Reading the interface between a nanobody and FliS

The surface this nanobody covers is built from helices, with nonpolar side chains such as leucine, isoleucine, tryptophan and methionine lying among charged ones, many of them acidic. It belongs to the target, the flagellar secretion chaperone FliS from Sphingomonadales.

Target sequence: MLDTLARPNGGAPNNTALQSYGRIALDARVAGASPHQLIAMLYQRLESLMREAHEAARFGNSARRLRATERALTIVDGLDTTLDMKRGGDVARALHEVYGLLRSRLLDGRAEGLGEAVNSVGEIRAAWVEMAAQLRGIAAN

Starting nanobody: DVQLQASGGGSVQAGGSLRLSCVASQNISSMVSLGWYRQVPGSQRERVALIFLGRPIYAGSVEGRFTISRDNAKNSIYLQMNNLKPEDSAVYYCRARRGNVYWGQGTQVTVSS

In silico complex, binder last:
């Protein structure tokens, strides 16, 4: 049911959080990106936002941290809602667990946890990019 | 917590082969990634091969020579290392991600020319 979006008649979209996720998805469609490339772009943006939140936490800048956190959480939620838990099996459940941990670190807001989360997202992004490149090579053959 | 026990290291001549094994204390099919990193003294650990979201991925320096595989029934992964080069000498670590990251004990691989 496509009408299950959480904001049927709400106010104006939050221009920081919703724009980050929505703009990335729009840019990928305009560029003709595959679904795997879209996910890579979302991981790249998520890593950047979590690094910003981590840095802001280190220097006590709560306003900046909260803005980066709000945008990052929107991307995490978008990634989490795209999981096909029925067809994805153990892989989808494993990713869901990672996304839950990322959400927890973002909500907790302490610099150490955010730093660990940045490293985790960066690793997952790098591995995803490599896997996506491998899949494009298979499809070209 | 996930406990990982690596084995199978040793000494071999260049061009030879070794097979590393890693046994996990938990079901490996539920891990985001599981695989092998290596470290030369004074350097950071570098990725060698991972099973990522059920698919093998390889560092460029080992592609075509190394093969990662898994046996879910034995909670194990393996790294078959063929055509070994002196540059492959390192301590090899098994690593898993299930939310958090877990590391196994290192196993030394030494390739002599």
């Amino acid at each position: 049911m496509l009408d299950t979006l959480a904001r049927p008649n709400g106010g104006a979209p939050n221009n920081t959080a919703l724009q980050s996720y929505g703009r990335i998805a729009l840019d990928a469609r305009v560029a003709g990106a595959s679904p795997h490339q879209l996910i890579a772009m979302l991981y790249q943006r998520l890593e950047s936002l979590m690094r910003e939140a981590h840095e802001a936490a280190r220097f006590g800048n709560s306003a900046r941290r909260l803005r980066a956190t709000e945008r990052a959480l929107t991307i995490v939620d978008g990634l989490d809602t795209t999981l096909d838990m029925k067809r994805g099996g153990d892989v989808a459940r494993a990713l869901h667990e990672v996304y839950g941990l990322l959400r927890s670190r973002l909500l907790d807001g302490r610099a150490e946890g955010l730093g660990e989360a940045v490293n985790s997202v960066g690793e997952i992004r790098a591995a995803w990019v490599e896997m996506a490149a491998q899949l494009r090579g298979i499809a070209a053959n | 917590d996930v406990q990982l026990q690596a084995s199978g290291g040793g000494s071999v001549q260049a061009g030879g082969s070794l097979r590393l094994s890693c046994v996990a204390s938990q079901n490996i099919s539920s891990m985001v990634s599981l695989g092998w990193y290596r470290q030369v003294p004074g350097s950071q650990r570098e990725r060698v091969a991972l099973i990522f979201l059920g698919r093998p991925i390889y560092a460029g320096s080992v592609e075509g020579r190394f093969t990662i595989s898994r046996d879910n029934a034995k909670n194990s992964i393996y790294l078959q290392m063929n055509n070994l080069k002196p540059e492959d000498s390192a301590v090899y670590y098994c690593r898993a991600r299930r939310g958090n990251v877990y590391w196994g004990q290192g196993t030394q691989v030494t390739v002599s020319s």

Every structure and outcome here is computed rather than measured. Residues are numbered sequentially along each chain, not by an antibody scheme, and substitutions always refer to the nanobody.

In the starting model, Ser29 of the nanobody's first binding loop, CDR1, hydrogen bonds to target Asp90. In CDR2, Phe52, Leu53, Arg55 and Ile57 cover a mostly nonpolar patch around target Trp128 and Met131. In CDR3, Arg95 and Arg97 form salt bridges with target Glu123, and Arg98 with target Glu97. Each trial modifies the baseline, the best design so far, and is compared with it.

Problem 1. How does the starting design respond to p.Leu53Val/p.Arg97Leu?

Solution. It ranks worse, and both substitutions are dropped. The shorter Val53 touches target Ala17 and Val91 but no longer reaches Leu95 or Trp128. Leu97 still lies against target Ser120 and Glu123, but cannot make arginine's hydrogen bond or salt bridge. Either loss could outweigh the new hydrogen bonds from nanobody Gly99 and Asn100.

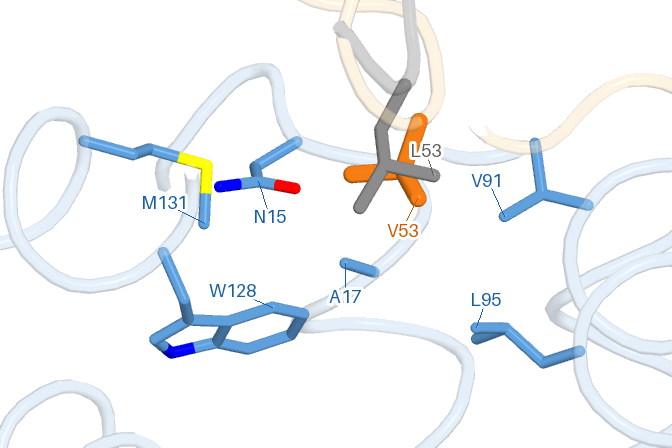
The p.Leu53Val site near target Val91, Leu95 and Trp128, with the old side chain gray, the new one orange and target residues blue. Throughout, dashed lines are the polar contacts of just the one model drawn; the text goes by what most predictions agree on, which may be fewer bonds.

Problem 2. What follows from p.Ser29Tyr/p.Phe52Gly?

Solution. A large predicted loss follows, so the baseline stays. The variant cannot be placed reliably, leaving its contacts unknown. Glycine removes the ring that rests on target Ile124, Ala127, Trp128 and Met131, a plausible cause, although tyrosine also replaces the serine bonded to target Asp90.

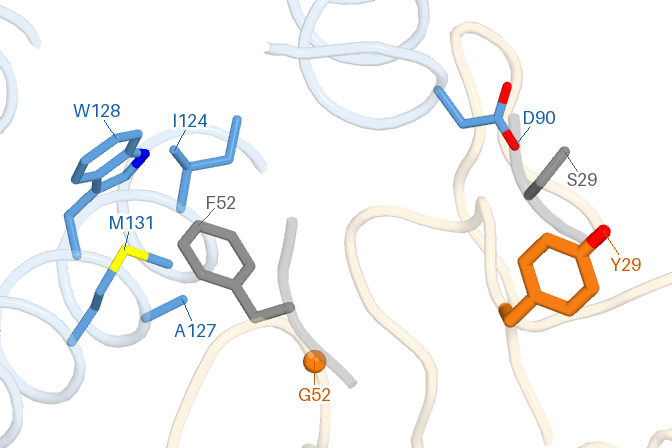
The p.Ser29Tyr/p.Phe52Gly sites with target Asp90, Ile124, Trp128 and Met131.

Problem 3. What happens with neighboring tyrosines in CDR2, p.Phe52Tyr/p.Leu53Tyr?

Solution. This is a far poorer predicted binder and is set aside. No dependable binding arrangement emerges. Both original side chains meet nonpolar residues, including target Trp128, where extra bulk and two hydroxyl groups may be hard to accommodate.

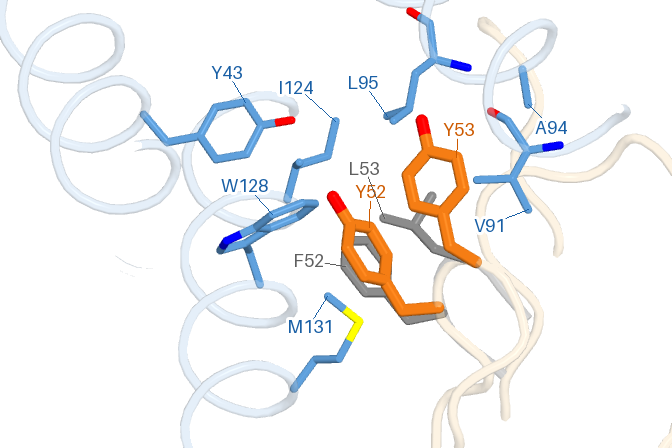
The p.Phe52Tyr/p.Leu53Tyr variant laid onto the earlier pose, near target Leu95, Trp128 and Met131.

Problem 4. Where does p.Ser33Ile/p.Arg55Phe rank?

Solution. It ranks better and becomes the baseline. In CDR1, Ser33 has no consistent partner, whereas Ile33 reaches target Glu123. Phe55 keeps arginine's contacts with target Met131 and Leu135 and adds Gln134. The nanobody also shifts: its framework Arg47 pairs with target Glu130, its Val32 and Leu53 reach target Ile124 and Ala17 respectively, and its Ser29 loses the hydrogen bond. Broader packing probably helps, but neither substitution can take the credit alone.

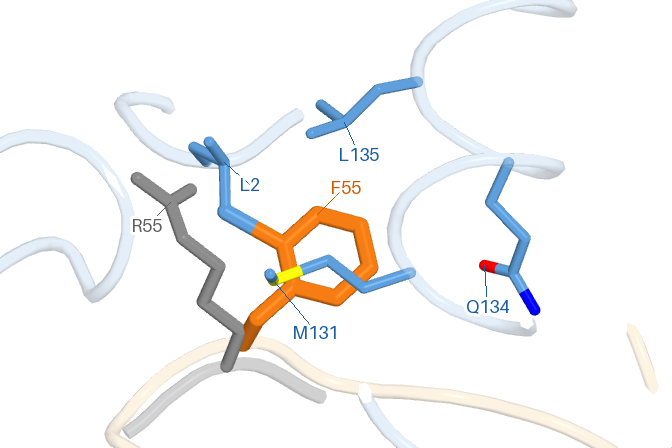
The p.Arg55Phe site with target Met131, Gln134 and Leu135, the old nanobody laid onto the new pose.

Problem 5. What is the effect of p.Ser30Thr/p.Ile33Phe/p.Asn100Thr?

Solution. The combination is predicted to strengthen binding, and all three are carried forward. In CDR1, Thr30 settles against target Arg93 and Ala94, where serine only grazes the surface, and Phe33 extends beyond target Glu123 to Ile124 and Ala127. Nanobody position 100 remains in marginal contact in this comparison. The ring's reach onto nonpolar surface is an appealing explanation, though it is not tested separately.

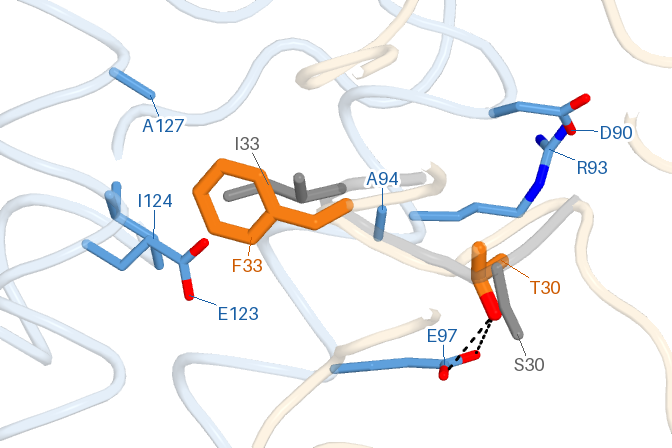
The p.Ser30Thr/p.Ile33Phe sites with target Arg93, Ala94, Glu123, Ile124 and Ala127.

Problem 6. What does p.Gly99Val do in CDR3?

Solution. It is computed to be favorable and joins the baseline. Glycine only brushes target Leu101 and Ser120, while valine sits against both, plus target Glu116 and Ala117. Nearby, nanobody Arg97 gains a hydrogen bond to the backbone of target Glu116, and nanobody Arg98 gains contact with target Val98 and Leu101. The gain belongs to this one substitution, probably because a compact side chain fills space that glycine leaves empty.

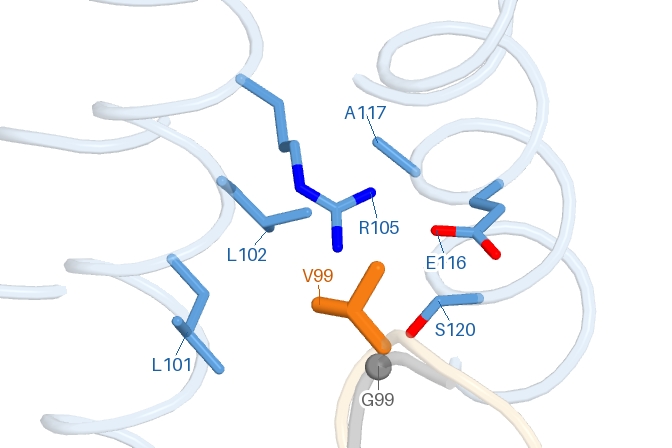
The p.Gly99Val site among target Leu101, Glu116, Ala117 and Ser120.

Problem 7. How does p.Leu53Tyr/p.Arg95His fare?

Solution. It ranks far worse and is discarded. Tyr53 trades target Ala17 for Ala94. His95, shorter than arginine and usually neutral, loses the salt bridge to target Glu123, and nanobody Arg97 loses its own bridge and its backbone partner too. Disrupted charge pairing is a likely cost, but the tyrosine may contribute.

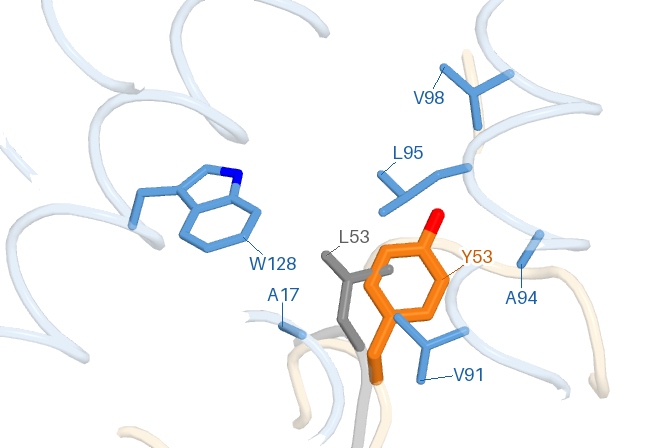
The p.Leu53Tyr site with target Ala17, Val91, Ala94 and Leu95.

Problem 8. What comes of p.Phe55Pro in CDR2?

Solution. Proline is predicted to weaken binding, so Phe55 stays. The ring's contacts with target Met131, Gln134 and Leu135 vanish, and proline makes no lasting ones of its own. Lost packing is the simplest reading, although proline also restricts the loop's backbone.

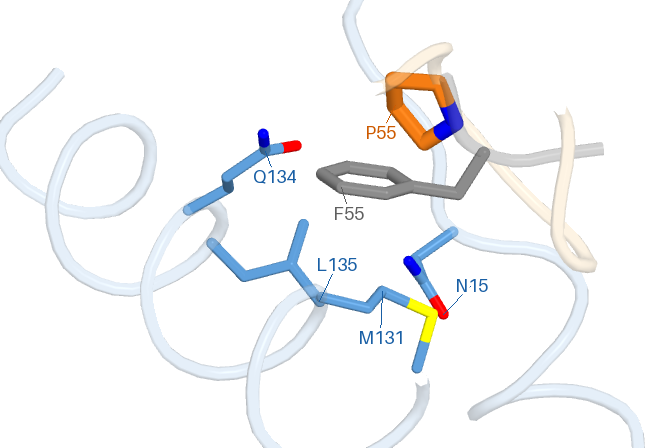
The p.Phe55Pro site beside target Met131, Gln134 and Leu135.

Problem 9. How does p.Phe33Tyr/p.Phe52Leu/p.Tyr58Lys compare with the baseline?

Solution. It is computed to be strongly unfavorable, and none of it is kept. Tyr33 retains only target Glu123, and Leu52 only target Ala127, so both let go of target Ile124. Nanobody position 58 has no regular contact before or after. Thinner coverage of the nonpolar patch probably accounts for much of the result.

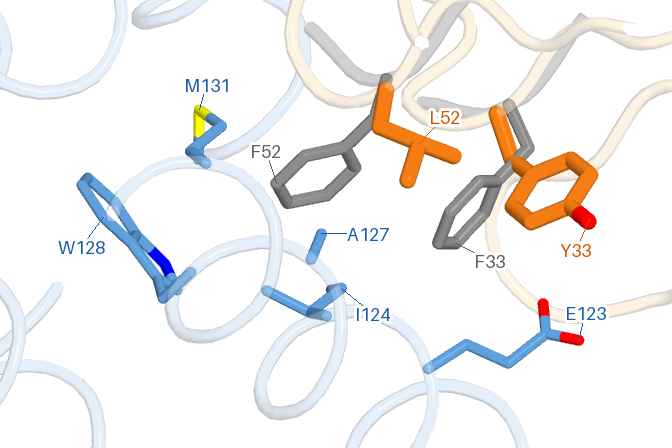
The p.Phe33Tyr/p.Phe52Leu sites with target Glu123, Ile124, Ala127 and Trp128.

Problem 10. What results from p.Phe33Tyr/p.Ile57Val/p.Val99Ile?

Solution. The result is a large predicted loss, leaving the baseline unchanged. Tyr33 hydrogen bonds to the backbone of target Glu123 but again gives up Ile124 and Ala127. Val57 still touches target Glu130, while Ile99 gains target Leu102 at the expense of Ala117 and Ser120. Chemically conservative substitutions can evidently alter the fit, though their shares cannot be separated here.

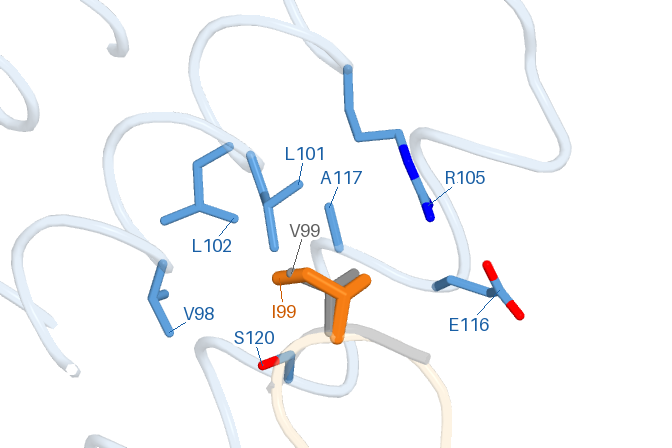
The p.Val99Ile site with target Leu101, Leu102, Ala117 and Ser120.

Problem 11. What do two aromatic residues in CDR1, p.Thr30Tyr/p.Val32Trp, produce?

Solution. They produce a much poorer predicted binder and are dropped. Tyr30 loses threonine's packing against target Arg93 and Ala94 and its hydrogen bond to target Glu97. Trp32 touches the same target residues as valine, Val98 and Ile124. Nanobody Phe52 and Arg97 also lose contacts, suggesting that bulk here unsettles the other loops.

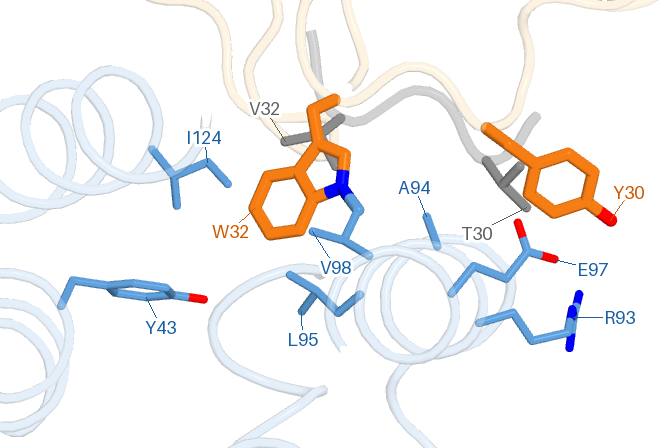
The p.Thr30Tyr/p.Val32Trp sites near target Arg93, Glu97, Val98 and Ile124.

Problem 12. Where does p.Phe52His/p.Leu53Pro/p.Arg97Tyr stand?

Solution. It ranks far worse, and the baseline holds. Its placement is too uncertain to assign contacts. It replaces two nonpolar CDR2 side chains and an arginine paired with target Glu123, and any of these changes could be responsible.

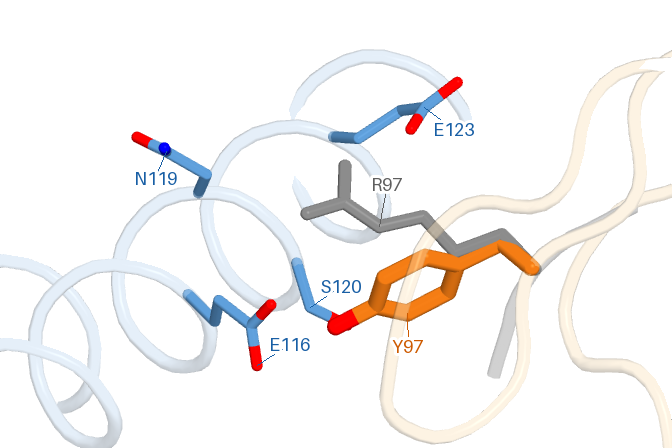
The p.Arg97Tyr site, with the variant laid onto the earlier pose, near target Glu116, Ser120 and Glu123.

Problem 13. What is the outcome of p.Phe33Tyr/p.Pro56Ser?

Solution. The pair is computed to be unfavorable and is not adopted. Nanobody position 56 only skims the target with either residue. Tyr33 once more loses target Ile124 and Ala127. That repeated pattern suggests the hydroxyl keeps the ring off the nonpolar surface, although each tyrosine variant carries other substitutions.

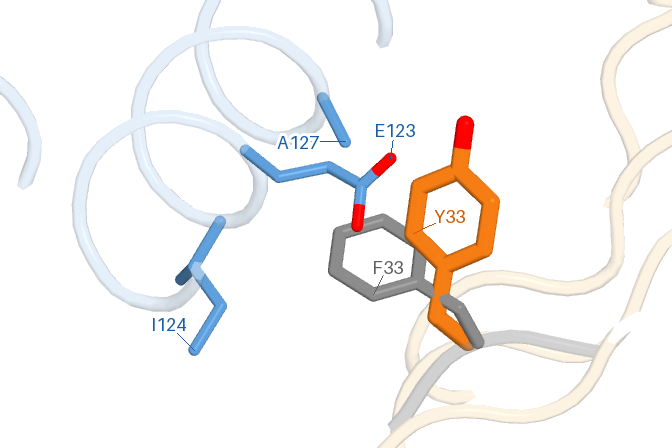
The p.Phe33Tyr site with target Glu123, Ile124 and Ala127.

Problem 14. How does the design respond to p.Leu53Ile?

Solution. It ranks about the same, so Leu53 remains. Both isomers touch target Ala17, Val91 and Leu95. This spot appears to tolerate different branching when size and nonpolar character are preserved.

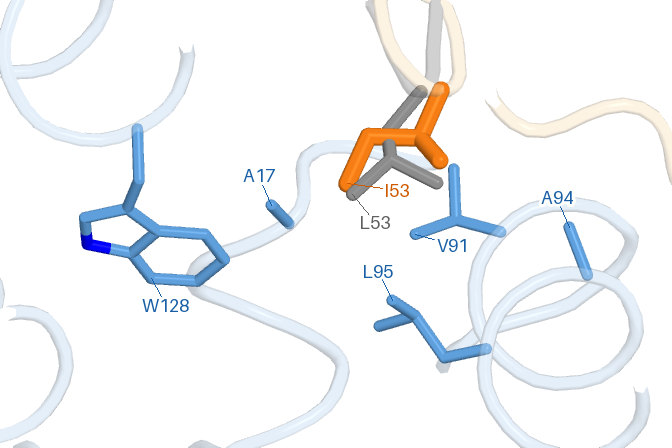
The p.Leu53Ile site among target Ala17, Val91 and Leu95.

Problem 15. What happens with p.Ser29Val/p.Phe55Lys/p.Ile57Leu?

Solution. Predicted binding is essentially unchanged, and the baseline is retained. Val29 makes fuller contact with target Asp90, and Leu57 preserves contact with target Glu130. Lys55 keeps target Met131 but loses Gln134 and Leu135. Gains and losses may cancel, or lysine's long hydrocarbon stem may stand in adequately for the ring.

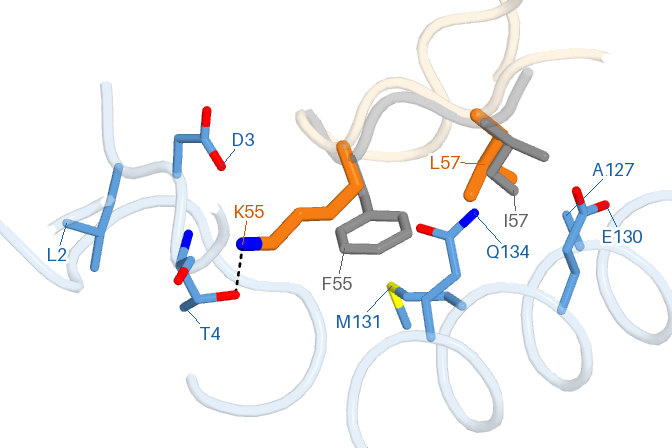
The p.Phe55Lys/p.Ile57Leu sites with target Glu130, Met131 and Gln134.

Problem 16. What does p.Ser29Lys/p.Val99Gln bring?

Solution. It brings a predicted loss and is set aside. Lys29 lies against target Asp90 without a modelled salt bridge. Gln99 keeps only target Leu101 from valine's partners, and nanobody Val32, Arg97 and Arg98 each lose contacts. The longer, polar glutamine probably fits this site less well than valine.

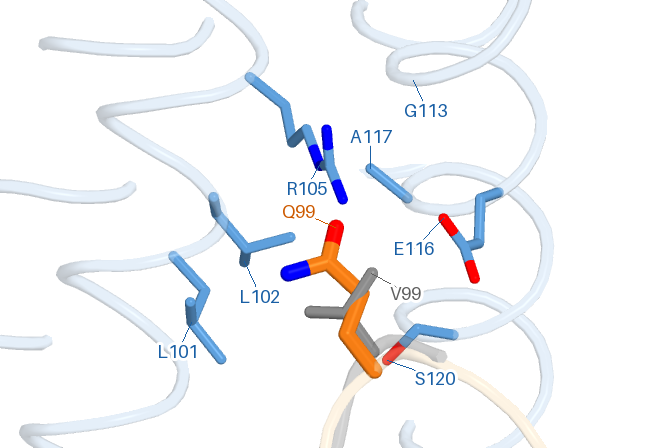
The p.Val99Gln site near target Leu101, Glu116, Ala117 and Ser120.

The best design overall comes from trial 6 and carries p.Ser30Thr/p.Ser33Phe/p.Arg55Phe/p.Gly99Val/p.Asn100Thr. It ranks far better than the start, and its interface is predicted with confidence.

Final nanobody: DVQLQASGGGSVQAGGSLRLSCVASQNISTMVFLGWYRQVPGSQRERVALIFLGFPIYAGSVEGRFTISRDNAKNSIYLQMNNLKPEDSAVYYCRARRVTVYWGQGTQVTVSS

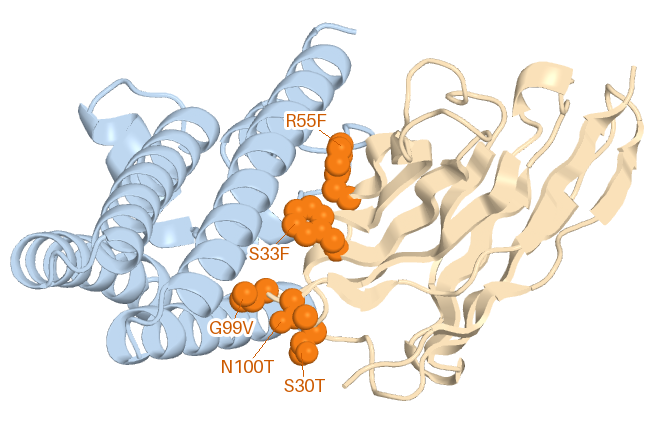
The whole final complex, with the target pale blue, the nanobody pale orange and side chains that differ from the start as orange spheres.

Against this target, the predictions favor closely fitted nonpolar side chains supported by charge pairs. Phenylalanines at nanobody positions 33 and 52 together cover target Ile124, Ala127, Trp128 and Met131. Nanobody position 53 suits leucine or isoleucine, and position 99 suits a compact valine. Position 55 appears to need a side chain that reaches target Met131, with phenylalanine making the broadest contact.

Around that core, the favored design keeps arginines at 95 and 97 for target Glu123, at 98 for target Glu97 and at 47 for target Glu130. Smaller nanobody residues complete the final model: Val32 touches target Val98 and Ile124, Thr30 hydrogen bonds to target Glu97, and Thr100 to target Arg105 and Glu116.

The predictions disfavor proline at nanobody position 55 and glycine at 99. With less certainty, because the substitutions come in groups, they also argue against replacing Phe52, Arg95 or Arg97, and against tyrosine at 33, large aromatics at 30 and 32, valine, proline or tyrosine at 53, and side chains longer than valine at 99.